Side-chain replacements in a nanobody designed against a type I restriction enzyme R protein N-terminal domain-containing protein

The starting design is a nanobody (VHH) modelled against a type I restriction enzyme R protein N-terminal domain-containing protein from Gammaproteobacteria, with its CDR2 and nearby framework lying along the target's last helix. All structures and binding outcomes described here come from computation, and none has been measured.

Target sequence: MAFSDYRKYTASELKKIFRVTIKNNEDLFSSFIPSGNDYAELQTSVIKMSSRLRLSKFDNEATRGNLLVARILWTASEVYNLGVFFEPLVNFQEQPPIILPHQLNGAYDGALSLDEIDLVSPIISIVEVKRSNLAEGLGQCLAEMYATLHIFQQEKVYGIITDGEVWEFLLLQDAVLSVDARNYYIKSVADIVDRIGYIAMLFTT

Starting design: QVQLVESGGALVQPGGSLRLSCAASGFTLSGKLMRWYRQAPGKEREWVAGMIGKGGYTSYEDSVKGRFTISRDDARNTVYLQMNSLKPEDTAVYYCNVRRGGDYWGQGTQVTVSS

Co-folded model of the target and the binder:
């Protein structure tokens, strides 16, 4: 039993399971300012790939993860000197402070750390890749964010739920899961990459 | 060999300005997490400002926001702290820090704000 077992729960059930408040109309980026970096090569590449995927029998989570999500995360890691980790195995072996219906173990789809080489604190964000229904990612993403706070002894962590084209940002802090009011789209990769950079800066004190 | 060398600390009147420099050798600053800290006599070292990424996202401690600006010159491999509207409470030894697999520190430069 794993992080994926949390997919089946509604937002109301997740509040009770993890003892959190969920706020879904937050402005997580109210102080955001664009970097001014040039992302023209990435922009062209992801638009071209997205167009091809619409015609493919292999347009699935793994393909989107490898061809769209990974390209964007790698660019962010290069620009901001972040560690990017795909499918890292994570196992919370200690007893969590609350009783949970499933174990907190499995592979994240992605994780970002300020450490370029090792999956160590601070983990700035976890990444959950979905094919079509991003809402189905909430339970698994929350479980992964919760585990990250305890395994890495952090007070906050961001989360990203994406199908490669649409990107949603979340924050878990102080028993509050905050979901950003806006979605971000690959029509402007700068909006995505620079928000990852903004998040990274929030962990740099 | 990795080295950070701060300079530009001086005695200055309240309301004055200074620019601190931190020259790096043995590695490239661009993209790295770069920070300024300060330590006043009898106090713990405190974070002042930070910059990350090639485009340079910046963050500042509340008491210096709007007065201090962190910046970088990639050609000179140097990070700066522009300090404006200086106050006596800004008196401290200022340290440059770069994170590059681990933390690297300079030896510090003294800033004194006094009438």
């Amino acid at each position: 039993m794993a992080f994926s077992d949390y997919r089946k729960y509604t937002a109301s059930e997740l509040k009770k399971i993890f003892r959190v408040t969920i706020k879904n109309n937050e402005d997580l980026f109210s102080s955001f300012i664009p970097s001014g970096n040039d992302y023209a090569e990435l922009q062209t590449s992801v638009i071209k790939m997205s167009s091809r995927l619409r015609l493919s029998k292999f347009d699935n989570e793994a393909t989107r993860g490898n061809l769209l999500v990974a390209r964007i995360l790698w660019t962010a890691s290069e620009v901001y000197n972040l560690g990017v980790f795909f499918e890292p195995l994570v196992n919370f072996q200690e007893q969590p402070p609350i009783i949970l219906p499933h174990q907190l173990n499995g592979a994240y789809d992605g994780a970002l750390s300020l450490d370029e080489i090792d999956l160590v604190s601070p983990i700035i964000s976890i990444v959950e890749v979905k094919r079509s229904n991003l809402a189905e990612g909430l339970g698994q993403c929350l479980a992964e964010m919760y585990a990250t706070l305890h395994i890495f002894q952090q007070e906050k962590v961001y989360g990203i739920i994406t199908d490669g084209e649409v990107w949603e940002f979340l924050l878990l802090q102080d028993a509050v899961l905050s979901v950003d009011a806006r979605n971000y789209y690959i029509k402007s990769v700068a909006d995505i990459v620079d928000r990852i950079g903004y998040i990274a800066m929030l962990f740099t004190t | 060999q990795v080295q950070l060398v701060e300079s530009g600390g001086a005695l200055v009147q309240p309301g004055g300005s200074l620019r601190l420099s931190c020259a790096a050798s043995g590695f490239t600053l661009s993209g790295k997490l770069m920070r300024w800290y300060r330590q006043a006599p009898g106090k713990e070292r405190e974070w002042v400002a930070g910059m990350i990424g090639k485009g340079g996202y910046t963050s500042y401690e509340d008491s210096v926001k709007g007065r201090f600006t962190i910046s970088r010159d990639d050609a000179r491999n140097t990070v700066y702290l522009q300090m404006n509207s200086l106050k006596p409470e800004d008196t401290a030894v200022y340290y440059c820090n770069v994170r590059r697999g681990g933390d690297y520190w300079g030896q510090g430069t003294q800033v004194t704000v006094s009438s």

Residues are numbered sequentially along each chain, not by an antibody scheme. Binder Tyr57 lies against target Tyr80, Gly197, Tyr198 and Met201 and hydrogen-bonds to the backbone of Ile33 and Asp194. Binder Ile52 and Ser59 also meet target Met201, while binder Leu33 and Ile52 rest on target Thr204. The target's last residue, Thr205, sits against framework Trp47 and makes a hydrogen bond through its backbone to framework Tyr37. A main-chain hydrogen bond joins binder Lys54 to target Val79. Each design is made from, and compared with, the parent sequence, meaning the best one up to that point.

Isoleucine in place of Ser59 in CDR2 gives a poorer predicted binder. The serine lies against target Met201, whereas the variant cannot be placed reliably on the target. A hydrophobic residue might seem a natural partner for methionine, but the branched side chain may need more room than is available.

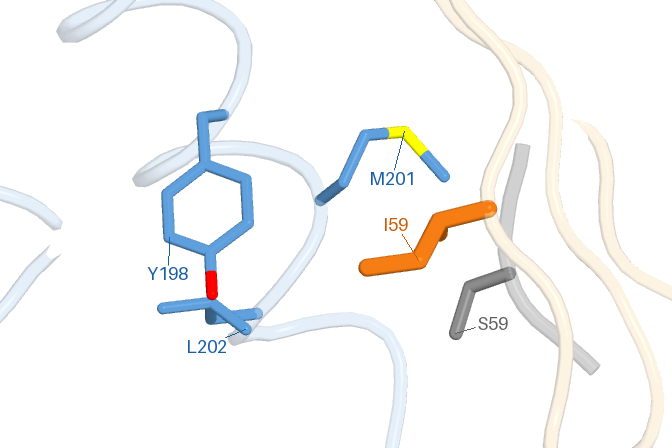
Isoleucine (orange) in place of binder Ser59 (gray), with target Tyr198, Met201 and Leu202 in blue. Each close-up shows one of several predicted models, with close polar atoms joined by dashes; the discussion ignores those that don't recur across predictions.

With tryptophan in place of Ile52 in CDR2, the modelled interface deteriorates. Isoleucine fits against target Met201 and Thr204, and no dependable binding arrangement emerges with tryptophan. The indole ring is probably too large to lie against the helix in the same way.

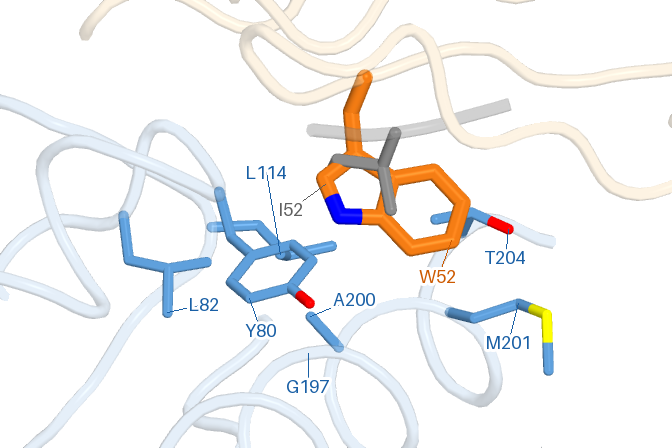
Tryptophan in place of binder Ile52, with target residues including Tyr80, Ala200, Met201 and Thr204.

Serine in place of Gly50 in CDR2 is computed to be highly favorable. Glycine only grazes target Met201, but serine sits against target Thr204 and hydrogen-bonds to its backbone and side chain. A small hydroxyl-bearing residue seems well suited to satisfying the polar groups at the end of the helix. This design becomes the parent sequence.

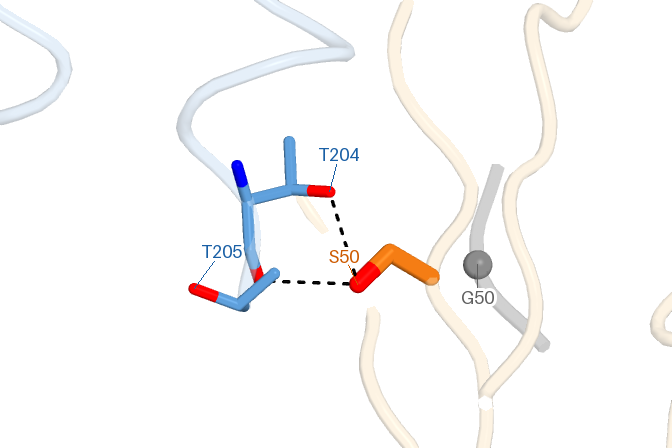
Serine in place of binder Gly50, beside target Thr204 and Thr205.

The design with arginine in place of Leu33 in CDR1 is a much poorer predicted binder. Leucine offers a nonpolar surface to target Thr204, and with arginine the nanobody's position becomes uncertain. A likely cause is the cost of fitting a long, charged side chain into a closely packed site.

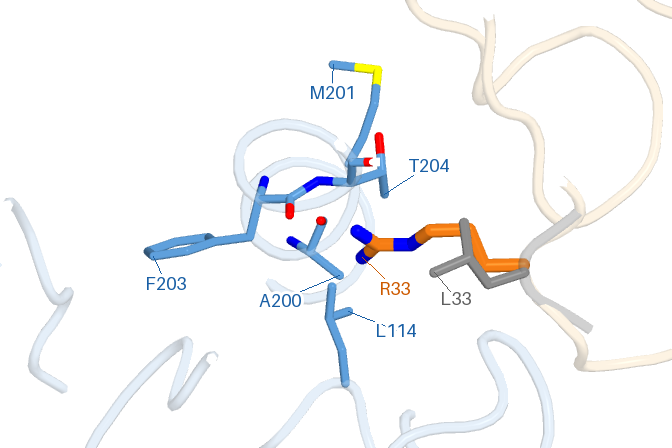
Arginine in place of binder Leu33, overlaid on the parent's pose, with target Leu114, Met201, Phe203 and Thr204.

Alanine in place of Gly53 in CDR2 makes the modelled interface deteriorate sharply. The glycine has only glancing contact with target Val79 and Tyr80, yet the variant has no well-defined docking. These contacts alone do not explain so large an effect; the loop may need glycine's backbone freedom, or lack space for a methyl group.

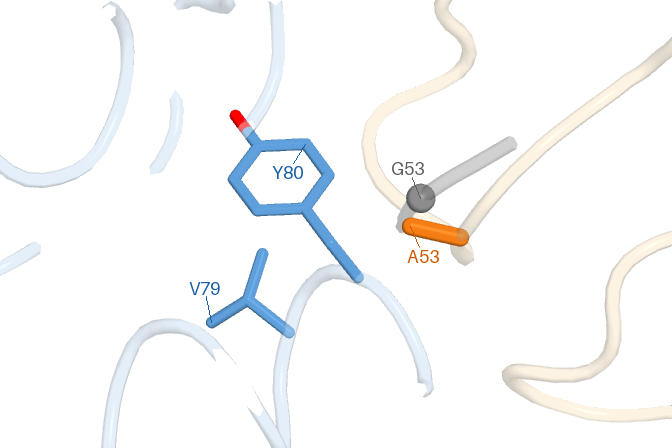
Alanine in place of binder Gly53, near target Val79 and Tyr80.

Aspartate in place of Gly55 in CDR2 is computed to be unfavorable. The glycine backbone hydrogen-bonds to target Asn37, while aspartate merely brushes Ser35 and Asn37 in that loop. Elsewhere, binder Arg35 loses a hydrogen bond to the backbone of target Thr205, and binder Tyr57 no longer rests on target Ser35. The carboxylate appears to find no partner that would compensate.

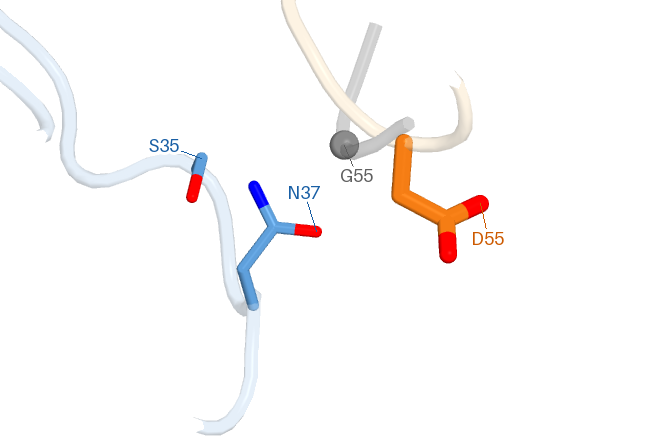
Aspartate in place of binder Gly55, with target Ser35 and Asn37.

Alanine in place of Gly55 yields a poorer predicted binder. It gains contact with target Ser35 but gives up the hydrogen bond to target Asn37. The bond from binder Arg35 to target Thr205 disappears again, as does the contact of binder Ile52 with target Tyr80. Both replacements at position 55 lose the Asn37 bond, which suggests that it is worth keeping.

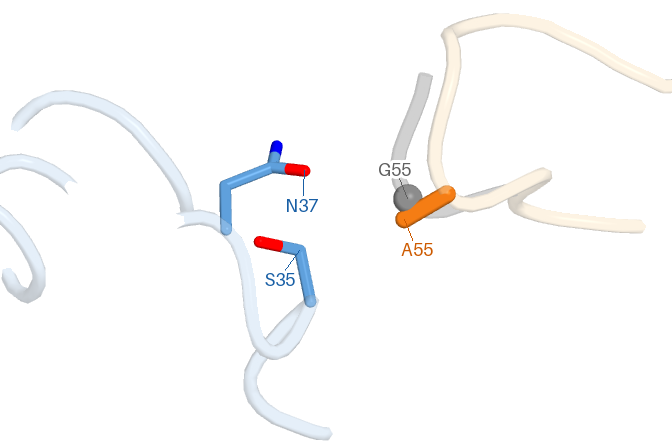
Alanine in place of binder Gly55, with target Ser35 and Asn37.

Isoleucine in place of Ser50 is computed to be strongly unfavorable. It removes the hydroxyl that faces target Thr204, and the complex is no longer predicted with confidence. Lost hydrogen bonding and added bulk could both contribute.

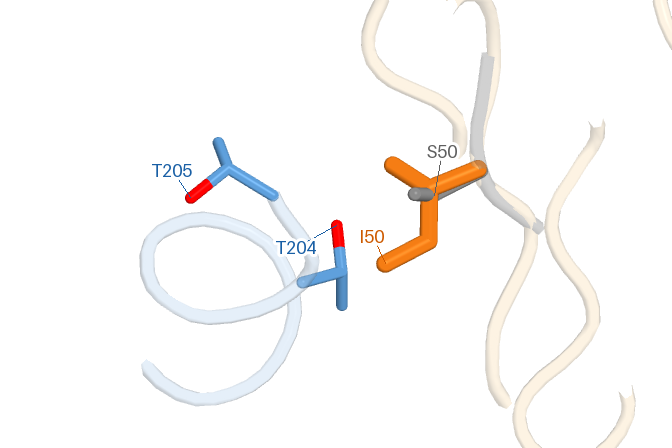
Isoleucine in place of binder Ser50, overlaid on the parent's pose, with target Thr204 and Thr205.

Alanine in place of Met34 in CDR1, together with tyrosine in place of Arg100 in CDR3, gives a better predicted binder. Position 34 has no consistent contact with the target before or after, and position 100 only skims target Glu116 in either form. Binder Arg35 even loses its hydrogen bond to the backbone of target Thr205, so that bond appears dispensable. The contacts do not account for the gain, and neither replacement can be credited alone. Both pass into the parent sequence.

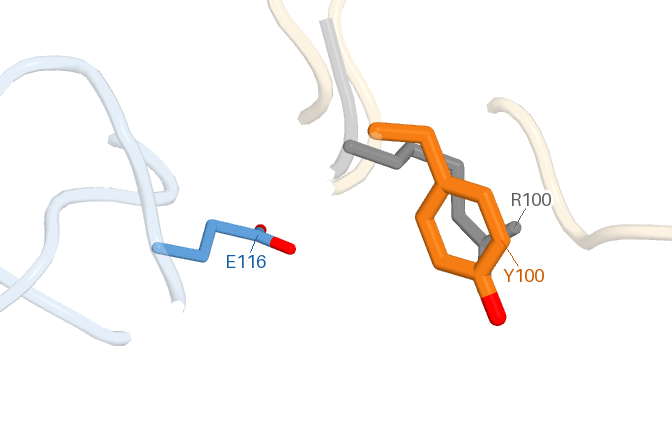
Tyrosine in place of binder Arg100, near target Glu116.

With glycine in place of Ser50, restoring the starting residue, the modelled interface deteriorates greatly. This position's hydrogen bonds to target Thr204 vanish, and glycine makes no lasting contact. Binder Tyr57 also parts from target Ser35, and binder Arg99 loses its salt bridge to target Asp115. The serine may therefore help seat the whole nanobody, supporting contacts well away from its own.

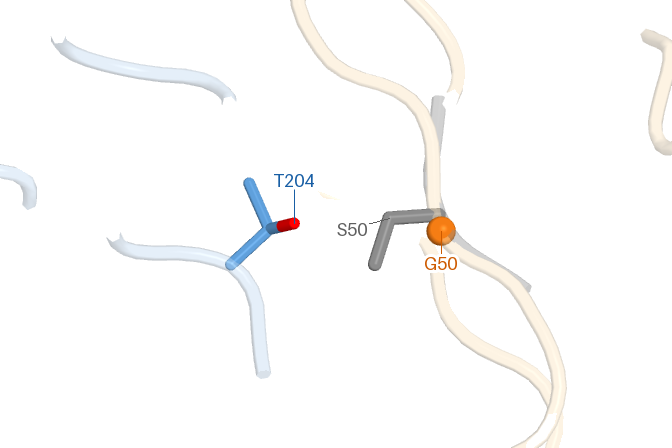
Glycine in place of binder Ser50, beside target Thr204.

Histidine in place of Arg35 in CDR1 makes a much poorer predicted binder. Arginine hydrogen-bonds to the backbone of target Thr204, and the variant finds no reliable orientation. Carbonyl groups at the C-terminal end of a helix lack their usual partners, so a long, positively charged donor plausibly serves them better than a short, mostly neutral ring.

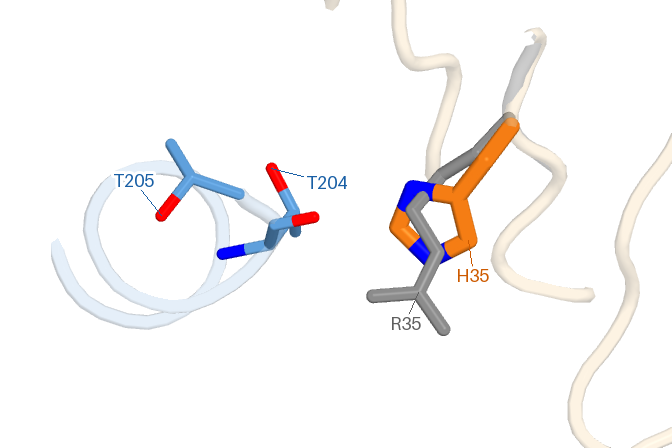
Histidine in place of binder Arg35, overlaid on the parent's pose, with target Thr204 and Thr205.

Combining glutamine in place of Arg35 with threonine in place of Gly55 is computed to be very unfavorable. In the parent, the arginine bonds to the backbone of target Thr204 and the glycine lightly touches target Ser35 and Asn37. The variant's placement is too uncertain to assign new contacts. Losing arginine could be enough, given the preceding design, but the effect of threonine cannot be separated.

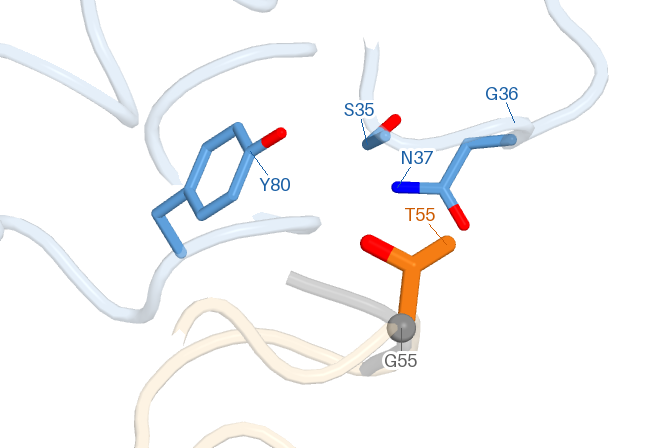
Threonine in place of binder Gly55, overlaid on the parent's pose, with target Ser35, Gly36, Asn37 and Tyr80.

The design with histidine in place of both Arg35 and Arg99 is a far poorer predicted binder. Binder His35 touches target Thr204 without the backbone hydrogen bond. In CDR3, His99 keeps the contact with target Leu114 and adds Pro122, but the salt bridge to target Asp115 is gone. Binder Leu33 shifts from target Thr204 to Leu114 and Met201, and binder Tyr57 gains packing against target Ile33. Meanwhile binder Trp47 leaves target Thr205, and binder Ser50 loses its bond to the Thr204 backbone. The new nonpolar contacts apparently cannot make up for the polar ones.

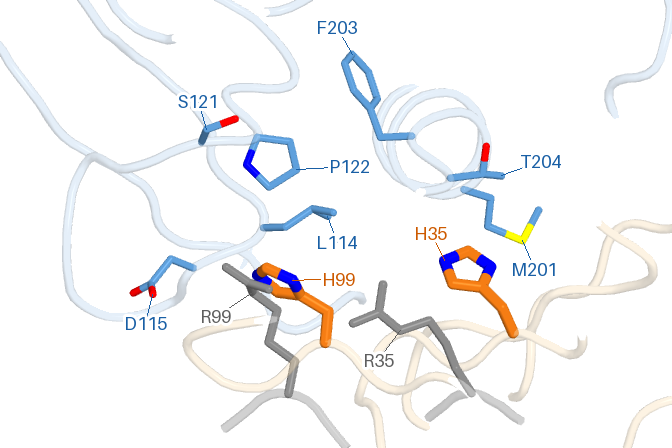
Histidine in place of binder Arg35 and Arg99, with target residues including Leu114, Asp115, Pro122 and Thr204.

With lysine in place of Gly31 in CDR1 and glycine in place of Ser50, the modelled interface deteriorates markedly. Where Gly31 only brushes target Tyr80 and Asn81, lysine hydrogen-bonds to the backbone of target Glu78 and lies against Val79. Position 50 again loses its bonds to target Thr204, although binder Ser59 picks up a bond to that residue. Removing Ser50 is very costly by itself, so the lysine is not necessarily harmful, but it does not rescue the design.

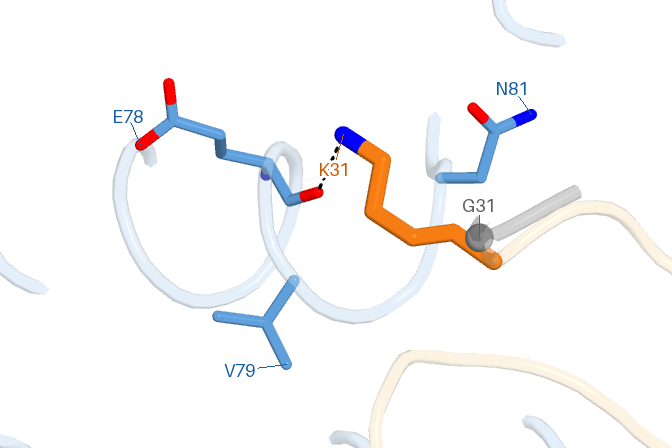
Lysine in place of binder Gly31, with target Glu78, Val79 and Asn81.

With isoleucine in place of Gly55, the modelled interface improves. In this parent, glycine has only marginal contact with target Ser35 and Asn37. Isoleucine rests against Asn37 and hydrogen-bonds to it through its own backbone. Binder Tyr57 gains a bond to the backbone of target Ser35, while the main-chain bond between binder Lys54 and target Val79 is lost. Position 55 thus has room for a side chain, and engaging Asn37 may be what separates isoleucine from aspartate and alanine, although those were tried in an earlier parent. The replacement is carried forward.

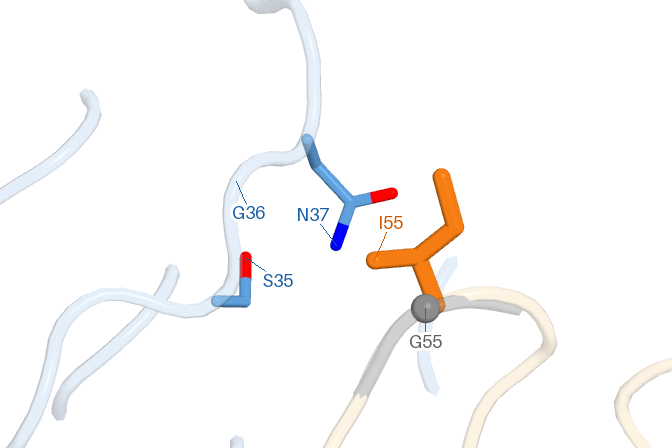
Isoleucine in place of binder Gly55, with target Ser35, Gly36 and Asn37.

Leucine in place of Arg35 is computed to be highly unfavorable. Here the arginine both lies against target Thr204 and hydrogen-bonds to its backbone, and with leucine no trustworthy complex is obtained. Leucine could supply nonpolar surface but its side chain cannot donate a hydrogen bond, which again points to the reach and polar tip of arginine.

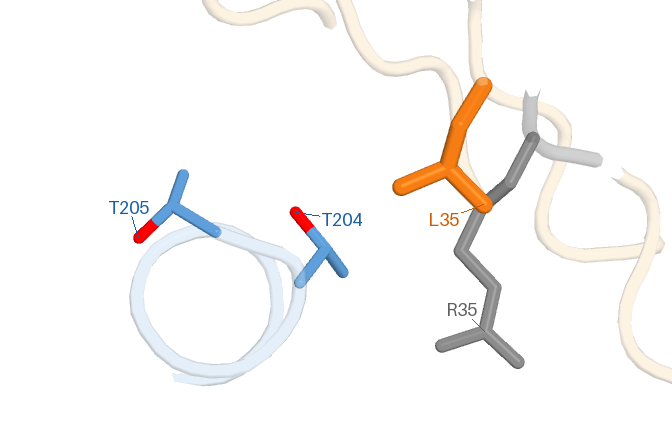
Leucine in place of binder Arg35, overlaid on the parent's pose, with target Thr204 and Thr205.

The best design overall carries alanine in place of Met34, serine in place of Gly50, isoleucine in place of Gly55 and tyrosine in place of Arg100. It is a far better predicted binder than the starting design, and its interface is modelled with confidence.

Final design: QVQLVESGGALVQPGGSLRLSCAASGFTLSGKLARWYRQAPGKEREWVASMIGKIGYTSYEDSVKGRFTISRDDARNTVYLQMNSLKPEDTAVYYCNVRYGGDYWGQGTQVTVSS

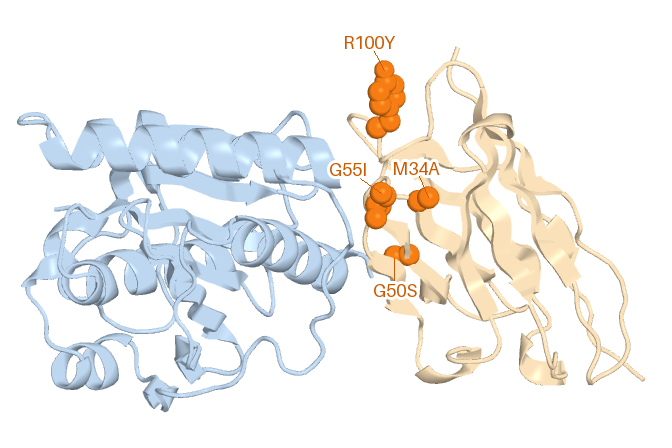
The whole final complex, with the target in pale blue, the binder in pale orange and the side chains that differ from the start as orange spheres.

The predictions favor a binder that surrounds target Thr204 and Thr205 with hydrogen-bonding partners. On the binder, this means a small hydroxyl at position 50, arginine at 35 and tyrosine at 37, with Leu33 and Trp47 supplying nonpolar packing. Further along the helix, they favor a medium-sized aliphatic residue at 52 and a small one at 59 against target Met201, with binder Tyr57 bridging the helix and the target loop around Ile33 and Ser35. The roles of binder Tyr37, Trp47 and Tyr57 rest on contacts alone, since none is replaced. At the edges, the preferred design has isoleucine at 55 against target Asn37 and arginine at 99 paired with target Asp115. Binder Ala34 and Tyr100 are favored as a pair, for reasons that remain unclear.

The predictions disfavor added bulk at binder positions 52, 53 and 59, arginine at 33, and aspartate or alanine at 55. Most consistently, they disfavor giving up Ser50 or Arg35, even when the design gains contacts elsewhere.